Student: The target is the DUF6626 family protein from Spiribacter sp. SP10B: MEKEMAINFLDEVYTQLEQLDLVSSRREFCEQWLGRAEGYVRTLRFYRYQPSVDVLSVLANRLDHYARHFSKSDVVVQERLETLKGDCWRDIEQRSRLAWMRAEASRSRERRQGDDVETQYKESMNG

The starting nanobody, numbered sequentially along its chain, is: QVQLQESGGGLVQAGGSLRLSCAASGNLADFPYTGWYRQAPGKEREFVAAIGRKGLANYADSVKGRFTISRDNAKNTVYLQMNSLKPEDTAVYYCASDFGDYWGQGTQVTVSS

Here is the predicted structure of the unmutated complex.
């Protein structure tokens, strides 16, 4: 569902970066923009995993780097890069909000019943 | 590490032309953009032009129409053709890869009236 949108997002970012002459191959995208090995996006797609928060953070910082430099030469390019950067941070923020809500629900259940926890590590898998 | 070496600077009269070259010790294609910045005495270093690996060029407003950036991948070199030079173009010109992650030593351009 929303995890499928995150994989589509990475493909969209790649397409825009290629159009802007900022990447020349999917390997370069993975290695230089995501900080991961060439097969990373294929692996995410195969297992239906989301990219990890640290990958999205790396991507956001790379987008910011180039957006700042285009601000003096091509405002349209700057705006496109800023939009993609913003999408990275919105995803990260939403995950943080959901994690906080799960922790709150667990504390409420613990006060009533006195146990249980669990599972957030799956989204950082394969990073 | 990449080392960048500028050449082609010098003294020229207003209205004249110069062509700057930037040769690299590493592969310039490892960086999405390579370009030129300049710094006049007492001023901040400013963007002049940049070119991507596939040839997409960007220019500062102050040089549009007068300067042309180009690249020759076989020679691993980026060029800045500067036409219709003005005294205001007087500066040290720096080659930079990836918008200033790596810098050359600079080459002086002096435009006399």
């Amino acid at each position: 569902m929303e995890k499928e949108m995150a994989i589509n997002f990475l493909d969209e970012v790649y397409t825009q970066l290629e159009q802007l002459d900022l990447v020349s191959s999917r390997r370069e995208f993975c290695e230089q923009w995501l900080g991961r090995a060439e097969g990373y996006v294929r692996t995410l797609r195969f297992y239906r995993y989301q990219p990890s928060v640290d990958v999205l953070s790396v991507l956001a910082n790379r987008l910011d780097h180039y957006a700042r430099h285009f601000s003096k030469s091509d405002v349209v390019v700057q705006e496109r890069l800023e939009t993609l950067k913003g999408d990275c941070w919105r995803d990260i923020e939403q995950r943080s909000r959901l994690a906080w809500m799960r922790a709150e629900a667990s504390r409420s259940r613990e006060r009533r019943q006195g146990d249980d926890v669990e599972t957030q590590y799956k989204e950082s898998m394969n990073g | 590490q990449v080392q960048l070496q500028e050449s082609g600077g010098g003294l020229v009269q207003a209205g004249g032309s110069l062509r700057l070259s930037c040769a690299a010790s590493g592969n310039l294609a490892d960086f999405p953009y390579t370009g030129w910045y300049r710094q006049a005495p007492g001023k901040e270093r400013e963007f002049v032009a940049a070119i991507g690996r596939k040839g997409l060029a960007n220019y500062a407003d102050s040089v549009k129409g007068r300067f042309t950036i180009s690249r020759d991948n076989a020679k691993n070199t980026v060029y800045l053709q500067m036409n219709s030079l003005k005294p205001e173009d007087t500066a040290v010109y720096y080659c930079a890869s990836d918008f200033g992650d790596y810098w050359g030593q600079g080459t002086q351009v002096t435009v006399s009236s």

All structures and binding outcomes here are computed rather than measured.

Binder Pro32 rests against target Leu22. Is binding lower or higher after P32N?

Tutor: Predicted lower, and the mutant has no reliable placement. In this sequence, a polar amide may be a poor substitute for proline's nonpolar contact.

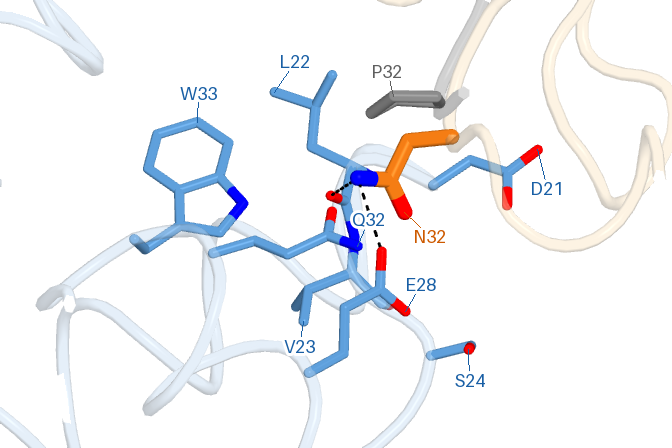
P32N near target Leu22, Ser24 and Glu28, with the old side chain gray, the new one orange and target residues blue. The close-ups each come from a single predicted structure, whose polar contacts are dashed; some don't hold up in repeat predictions, and the text doesn't count them.

Student: Binder Asp98 touches and hydrogen-bonds to target Tyr66. How does D98R alter the interaction?

Tutor: It leaves the predicted interaction about the same, so the parent sequence stays. The pose shifts: Arg98 reaches target Gln32 and His65, binder Phe99 also engages His65, and binder Asp101 forms a salt bridge with target Arg62. Binder Tyr33 and Phe47 lose contacts, perhaps cancelling those gains.

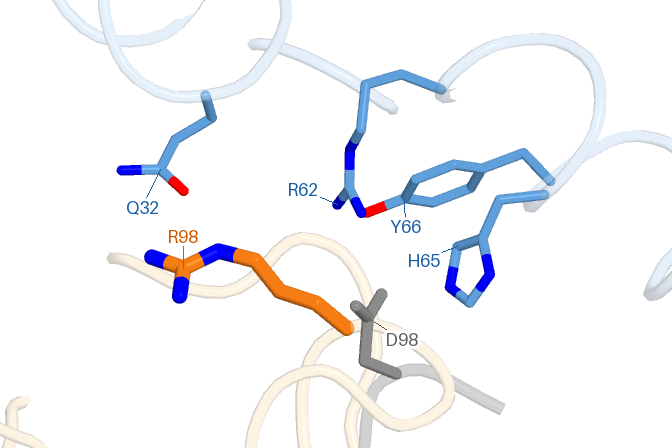
D98R with target Gln32, Arg62, His65 and Tyr66.

Student: Binder Tyr33 hydrogen-bonds to target Leu20's backbone and touches Asp21, Leu22 and Phe70. Binder Arg53 bonds to target Leu22's backbone and pairs with Glu28, while binder Phe99 lies against target Tyr66, His69 and Phe70. What's the likely effect of Y33H+R53K+F99W?

Tutor: Likely a loss in predicted binding, with no dependable pose. Even related side chains differ in reach and shape, but no single mutation can be blamed.

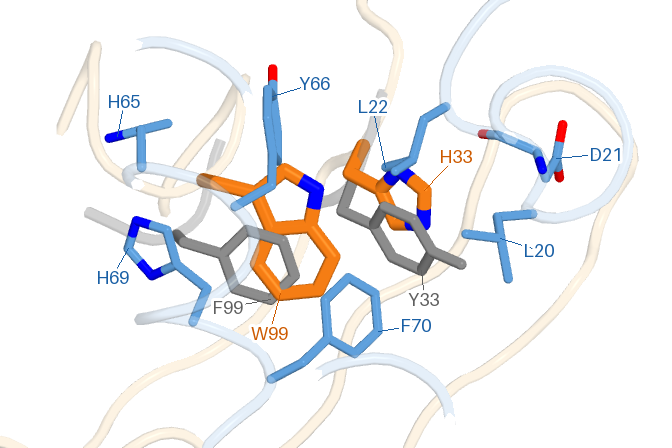
F99W and Y33H near target Leu20, Tyr66, His69 and Phe70.

Student: Y33G+D98L+D101E removes that Tyr33 ring, replaces Asp98 at target Tyr66, and lengthens Asp101, which lacks a steady partner. Is binding lower or higher?

Tutor: Lower in the prediction, and the binder's placement is uncertain. Losing the ring or the hydrogen bonds could be responsible.

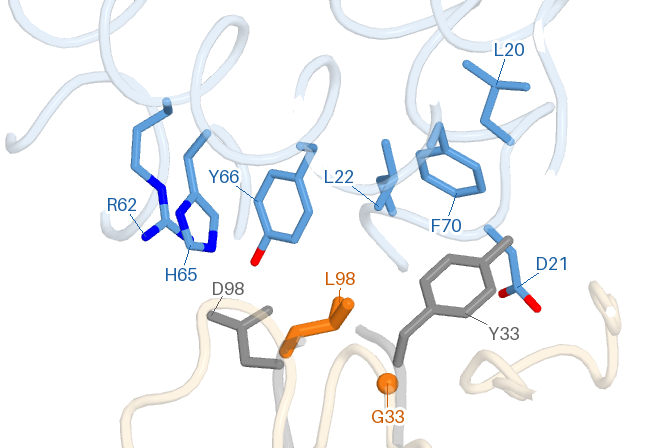
D98L and Y33G laid onto the parent pose, near target Leu20, Tyr66 and Phe70.

Student: Binder Asn58 touches target Phe70. How does N58L alter the interaction?

Tutor: The modelled interaction is essentially unaltered, and the mutation is not kept. Leucine meets the same ring, apparently adding little.

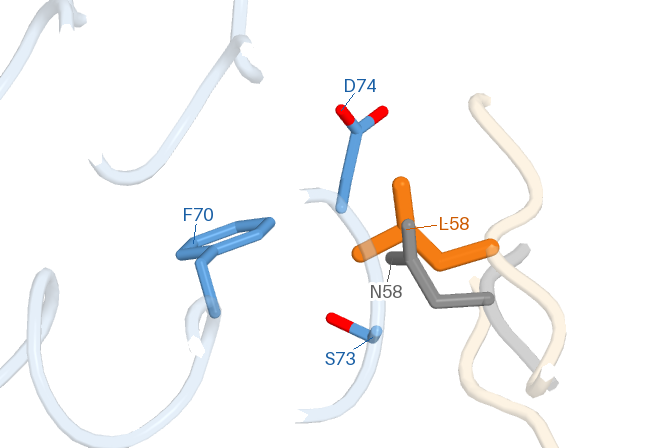
N58L with target Phe70, Ser73 and Asp74.

Student: What's the likely effect of F99N, removing the binder's ring from target Tyr66, His69 and Phe70?

Tutor: A loss in binding is expected, and no clear pose emerges. This parent sequence may depend on that aromatic packing.

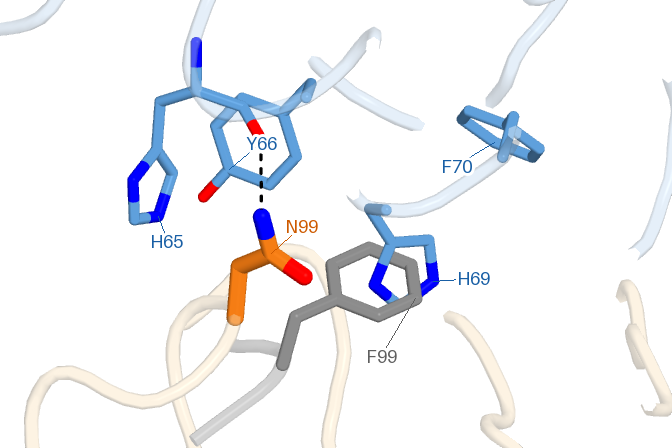
F99N with target His65, Tyr66, His69 and Phe70.

Student: R53K+Y59E+D98E changes the binder's partners for target Glu28 and Tyr66, plus binder Tyr59, which grazes target Ser73. Is binding lower or higher?

Tutor: Predicted lower, without a trustworthy placement. Lysine may not reproduce arginine's bonding, though either glutamate could also contribute.

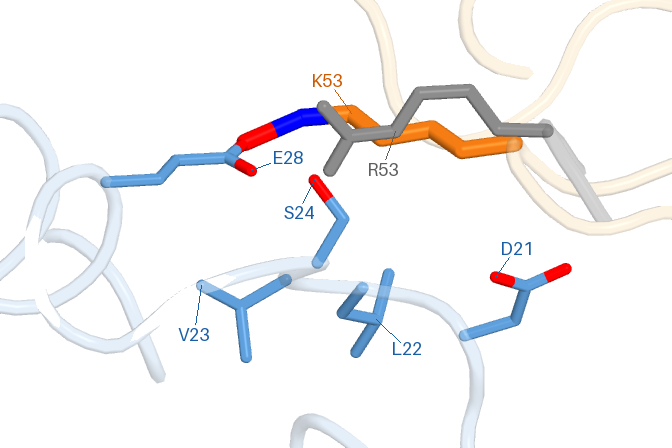
R53K near target Leu22, Ser24 and Glu28.

Student: Binder Lys54 hydrogen-bonds to target Glu18's backbone and to Asp21. How does R53Q+K54S+N58D, which also changes contacts with target Glu28 and Phe70, alter the interaction?

Tutor: The predicted interaction is diminished and the pose unresolved. Removing positive charges and adding a negative one plausibly suits this acidic patch poorly.

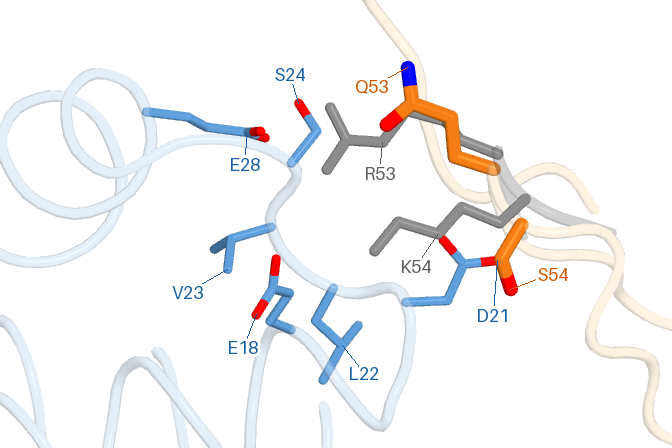
K54S and R53Q laid onto the parent pose, near target Glu18, Asp21 and Glu28.

Student: Y33E+F99V+D101E replaces both binder rings touching target Phe70, along with the unpartnered Asp101. What's the likely effect?

Tutor: Likely a loss, as computed, with no settled pose. Stripping away aromatic surface may be the cause, but the mutations aren't separated.

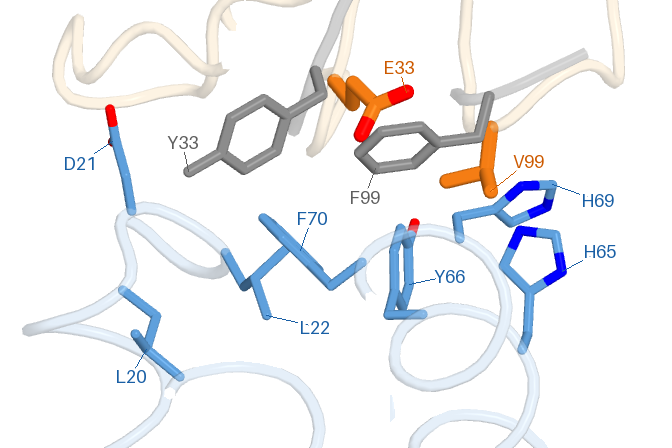
F99V and Y33E laid onto the parent pose, near target Leu22, Tyr66 and Phe70.

Student: Is binding lower or higher after P32I, at the proline beside target Leu22?

Tutor: Neither; it is predicted to be essentially the same, so proline stays. Isoleucine touches target Leu22 and Tyr66, apparently an adequate nonpolar replacement.

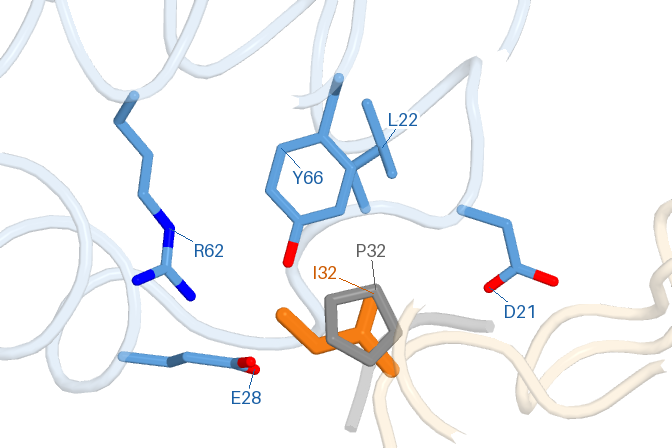
P32I near target Leu22 and Tyr66.

Student: Binder Pro32 meets target Leu22, Arg53 bonds to target Leu22 and Glu28, and Asp98 to target Tyr66. How does P32N+R53W+D98R alter the interaction?

Tutor: The predicted interaction is enhanced, and this mutant becomes the parent sequence. Asn32 hydrogen-bonds to target Ser24 and Glu28. Trp53 leans on Ser24, its backbone bonding to target Asp21. Arg98 bonds to target Gln32 and His65, despite the like charge of Arg62 nearby. Binder Asp101 pairs with that Arg62 and binder Phe99 engages His65, while binder Tyr33 loses contacts.

Alone, P32N is unfavorable and D98R neutral. Perhaps replacing Arg53 frees Glu28 for Asn32, but no mutant isolates R53W.

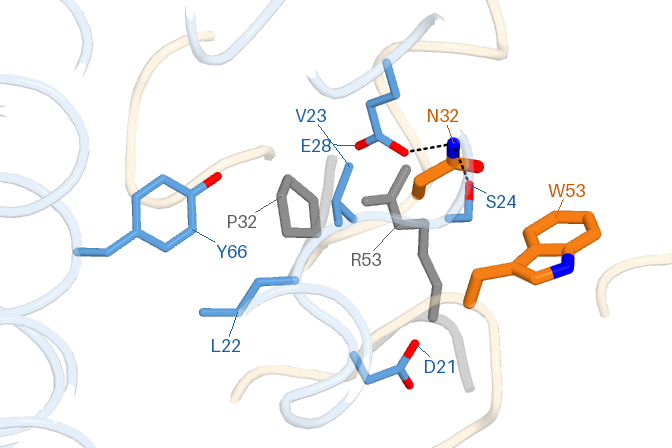
R53W and P32N near target Asp21, Ser24 and Glu28.

Student: Binder Asp101 now has its salt bridge to target Arg62. What's the likely effect of D101I?

Tutor: A large predicted loss in binding, with no credible pose. Isoleucine cannot form the bridge, which may also offset repulsion between binder Arg98 and target Arg62.

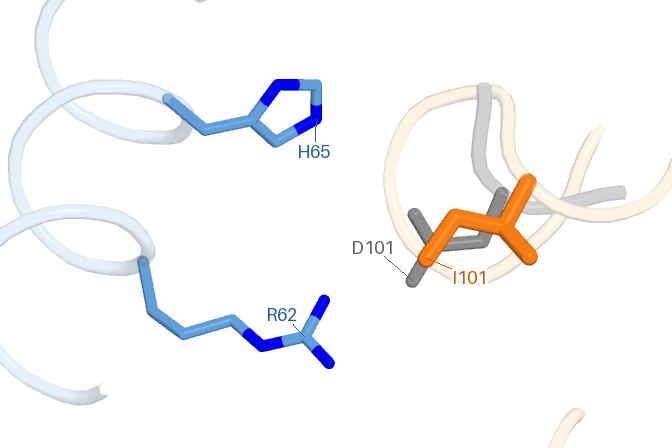
D101I with target Arg62 and His65.

Student: Binder Phe99 now touches target His65, Tyr66, His69 and Phe70. Is binding lower or higher after F99E?

Tutor: Predicted higher, and the mutation is kept. Glu99 retains a backbone bond to His65, leaves Phe70 and hydrogen-bonds to His69. Binder Tyr33 also bonds to His69 and regains Phe70, though binder Arg98 loses its His65 bond. In this arrangement, a polar partner for histidine seems more useful than the ring.

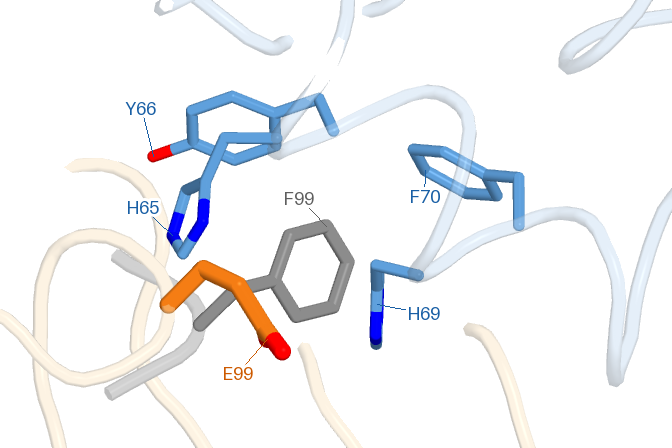
F99E with target His65, Tyr66, His69 and Phe70.

Student: Binder Gly52 only brushes target Asp21. How does G52L alter the interaction?

Tutor: The modelled interaction is greatly diminished, and the binder cannot be placed reliably. Leucine probably crowds the spot where neighboring binder backbone bonds to Asp21.

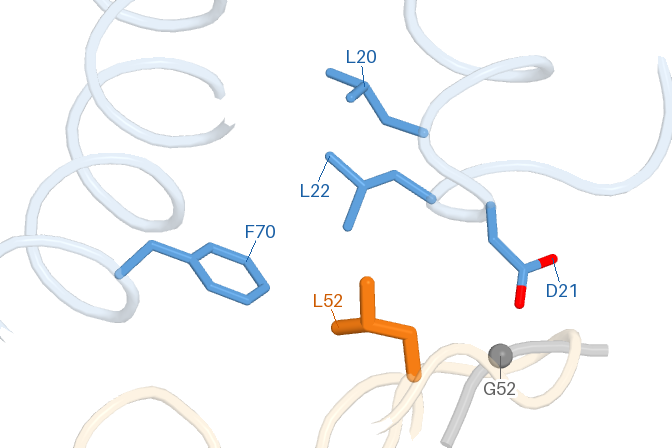
G52L with target Leu20, Asp21, Leu22 and Phe70.

Student: Binder Asn58 still sits against target Phe70. What's the likely effect of N58Y?

Tutor: Likely a gain in predicted binding, so it joins the parent sequence. Tyr58 keeps the Phe70 contact and hydrogen-bonds to target Leu20's backbone. Binder Phe47 meets target Ser73, while binder Tyr33 leaves Phe70. Tyrosine's reach and hydroxyl may supply what leucine could not in the earlier sequence.

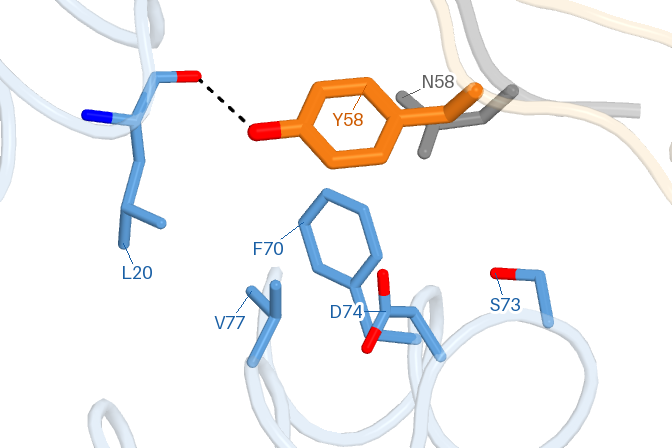
N58Y near target Leu20, Phe70 and Ser73.

Student: Binder Leu56 touches target Leu20 and Asp21, with a backbone bond to the latter. Is binding lower or higher after L56I?

Tutor: Neither, by the prediction, so leucine stays. Isoleucine retains the Asp21 contacts and loses Leu20, suggesting that contact matters little.

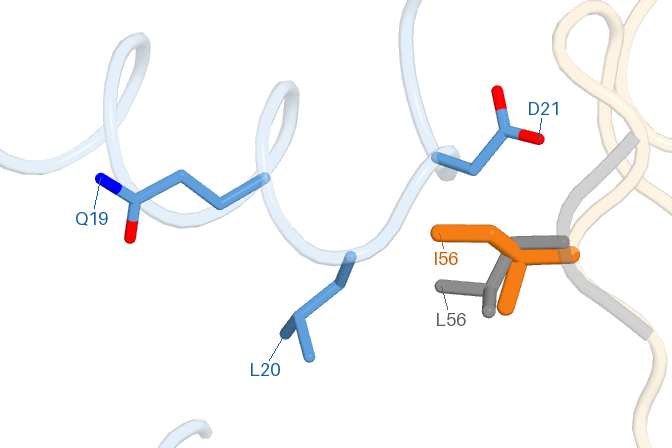
L56I with target Gln19, Leu20 and Asp21.

Student: L56I+E99G+D101E changes that same leucine, Glu99 against target His65, Tyr66 and His69, and Asp101 opposite target Arg62. How does it alter the interaction?

Tutor: The predicted interaction is enhanced, and all three are kept. Ile56 holds Asp21, Gly99 keeps only the backbone bond to His65, and Glu101 preserves the salt bridge. Binder Ala29 and Asp30 now bond to target Gln32, while binder Arg98 trades its Gln32 bond for a backbone bond to His65. Since L56I alone is neutral, glycine's flexibility or glutamate's reach may help the loop settle, but neither is isolated.

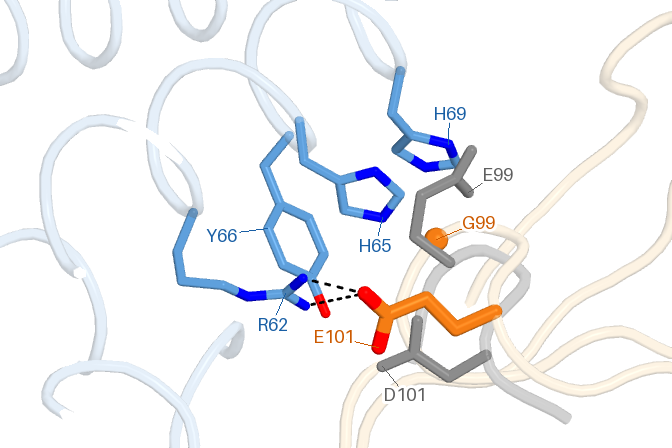
E99G and D101E with target Arg62, His65, Tyr66 and His69.

Student: Which design is best overall?

Tutor: That last mutant, predicted to bind far better than the start, carries P32N+R53W+L56I+N58Y+D98R+E99G+D101E, with position 99 having begun as phenylalanine: QVQLQESGGGLVQAGGSLRLSCAASGNLADFNYTGWYRQAPGKEREFVAAIGWKGIAYYADSVKGRFTISRDNAKNTVYLQMNSLKPEDTAVYYCASRGGEYWGQGTQVTVSS

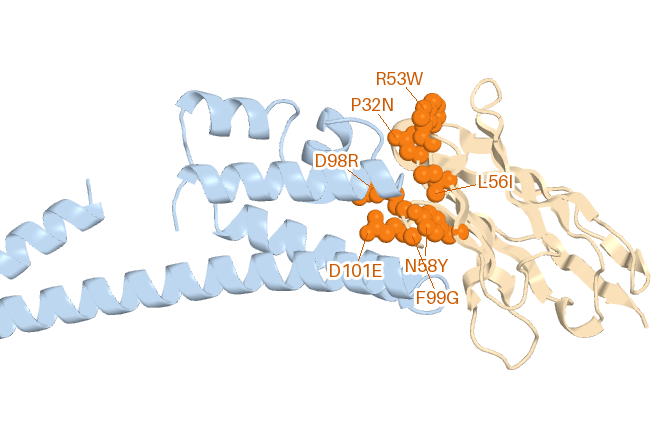
The final complex, target pale blue and binder pale orange, with side chains differing from the start as orange spheres.

Student: What does this target want from a binder?

Tutor: The predictions favor an acidic side chain at binder 101 facing target Arg62, and glycine at 52 beside the backbone of 53 to 56, which grips target Asp21. They favor tyrosine at 58, spanning target Leu20 and Phe70, and the binder combination of Asn32, Trp53 and Arg98 against target Ser24, Glu28, Gln32 and His65. Binder Tyr33 and Tyr37 hydrogen-bond to target His69. Position 99 depends on context: it seems to need its ring initially, while a backbone bond suffices later.

They disfavor bulk at 52, a hydrophobic replacement at 101 and asparagine at 32 on its own. Every mutant replacing Tyr33 also fares worse, though always alongside other mutations.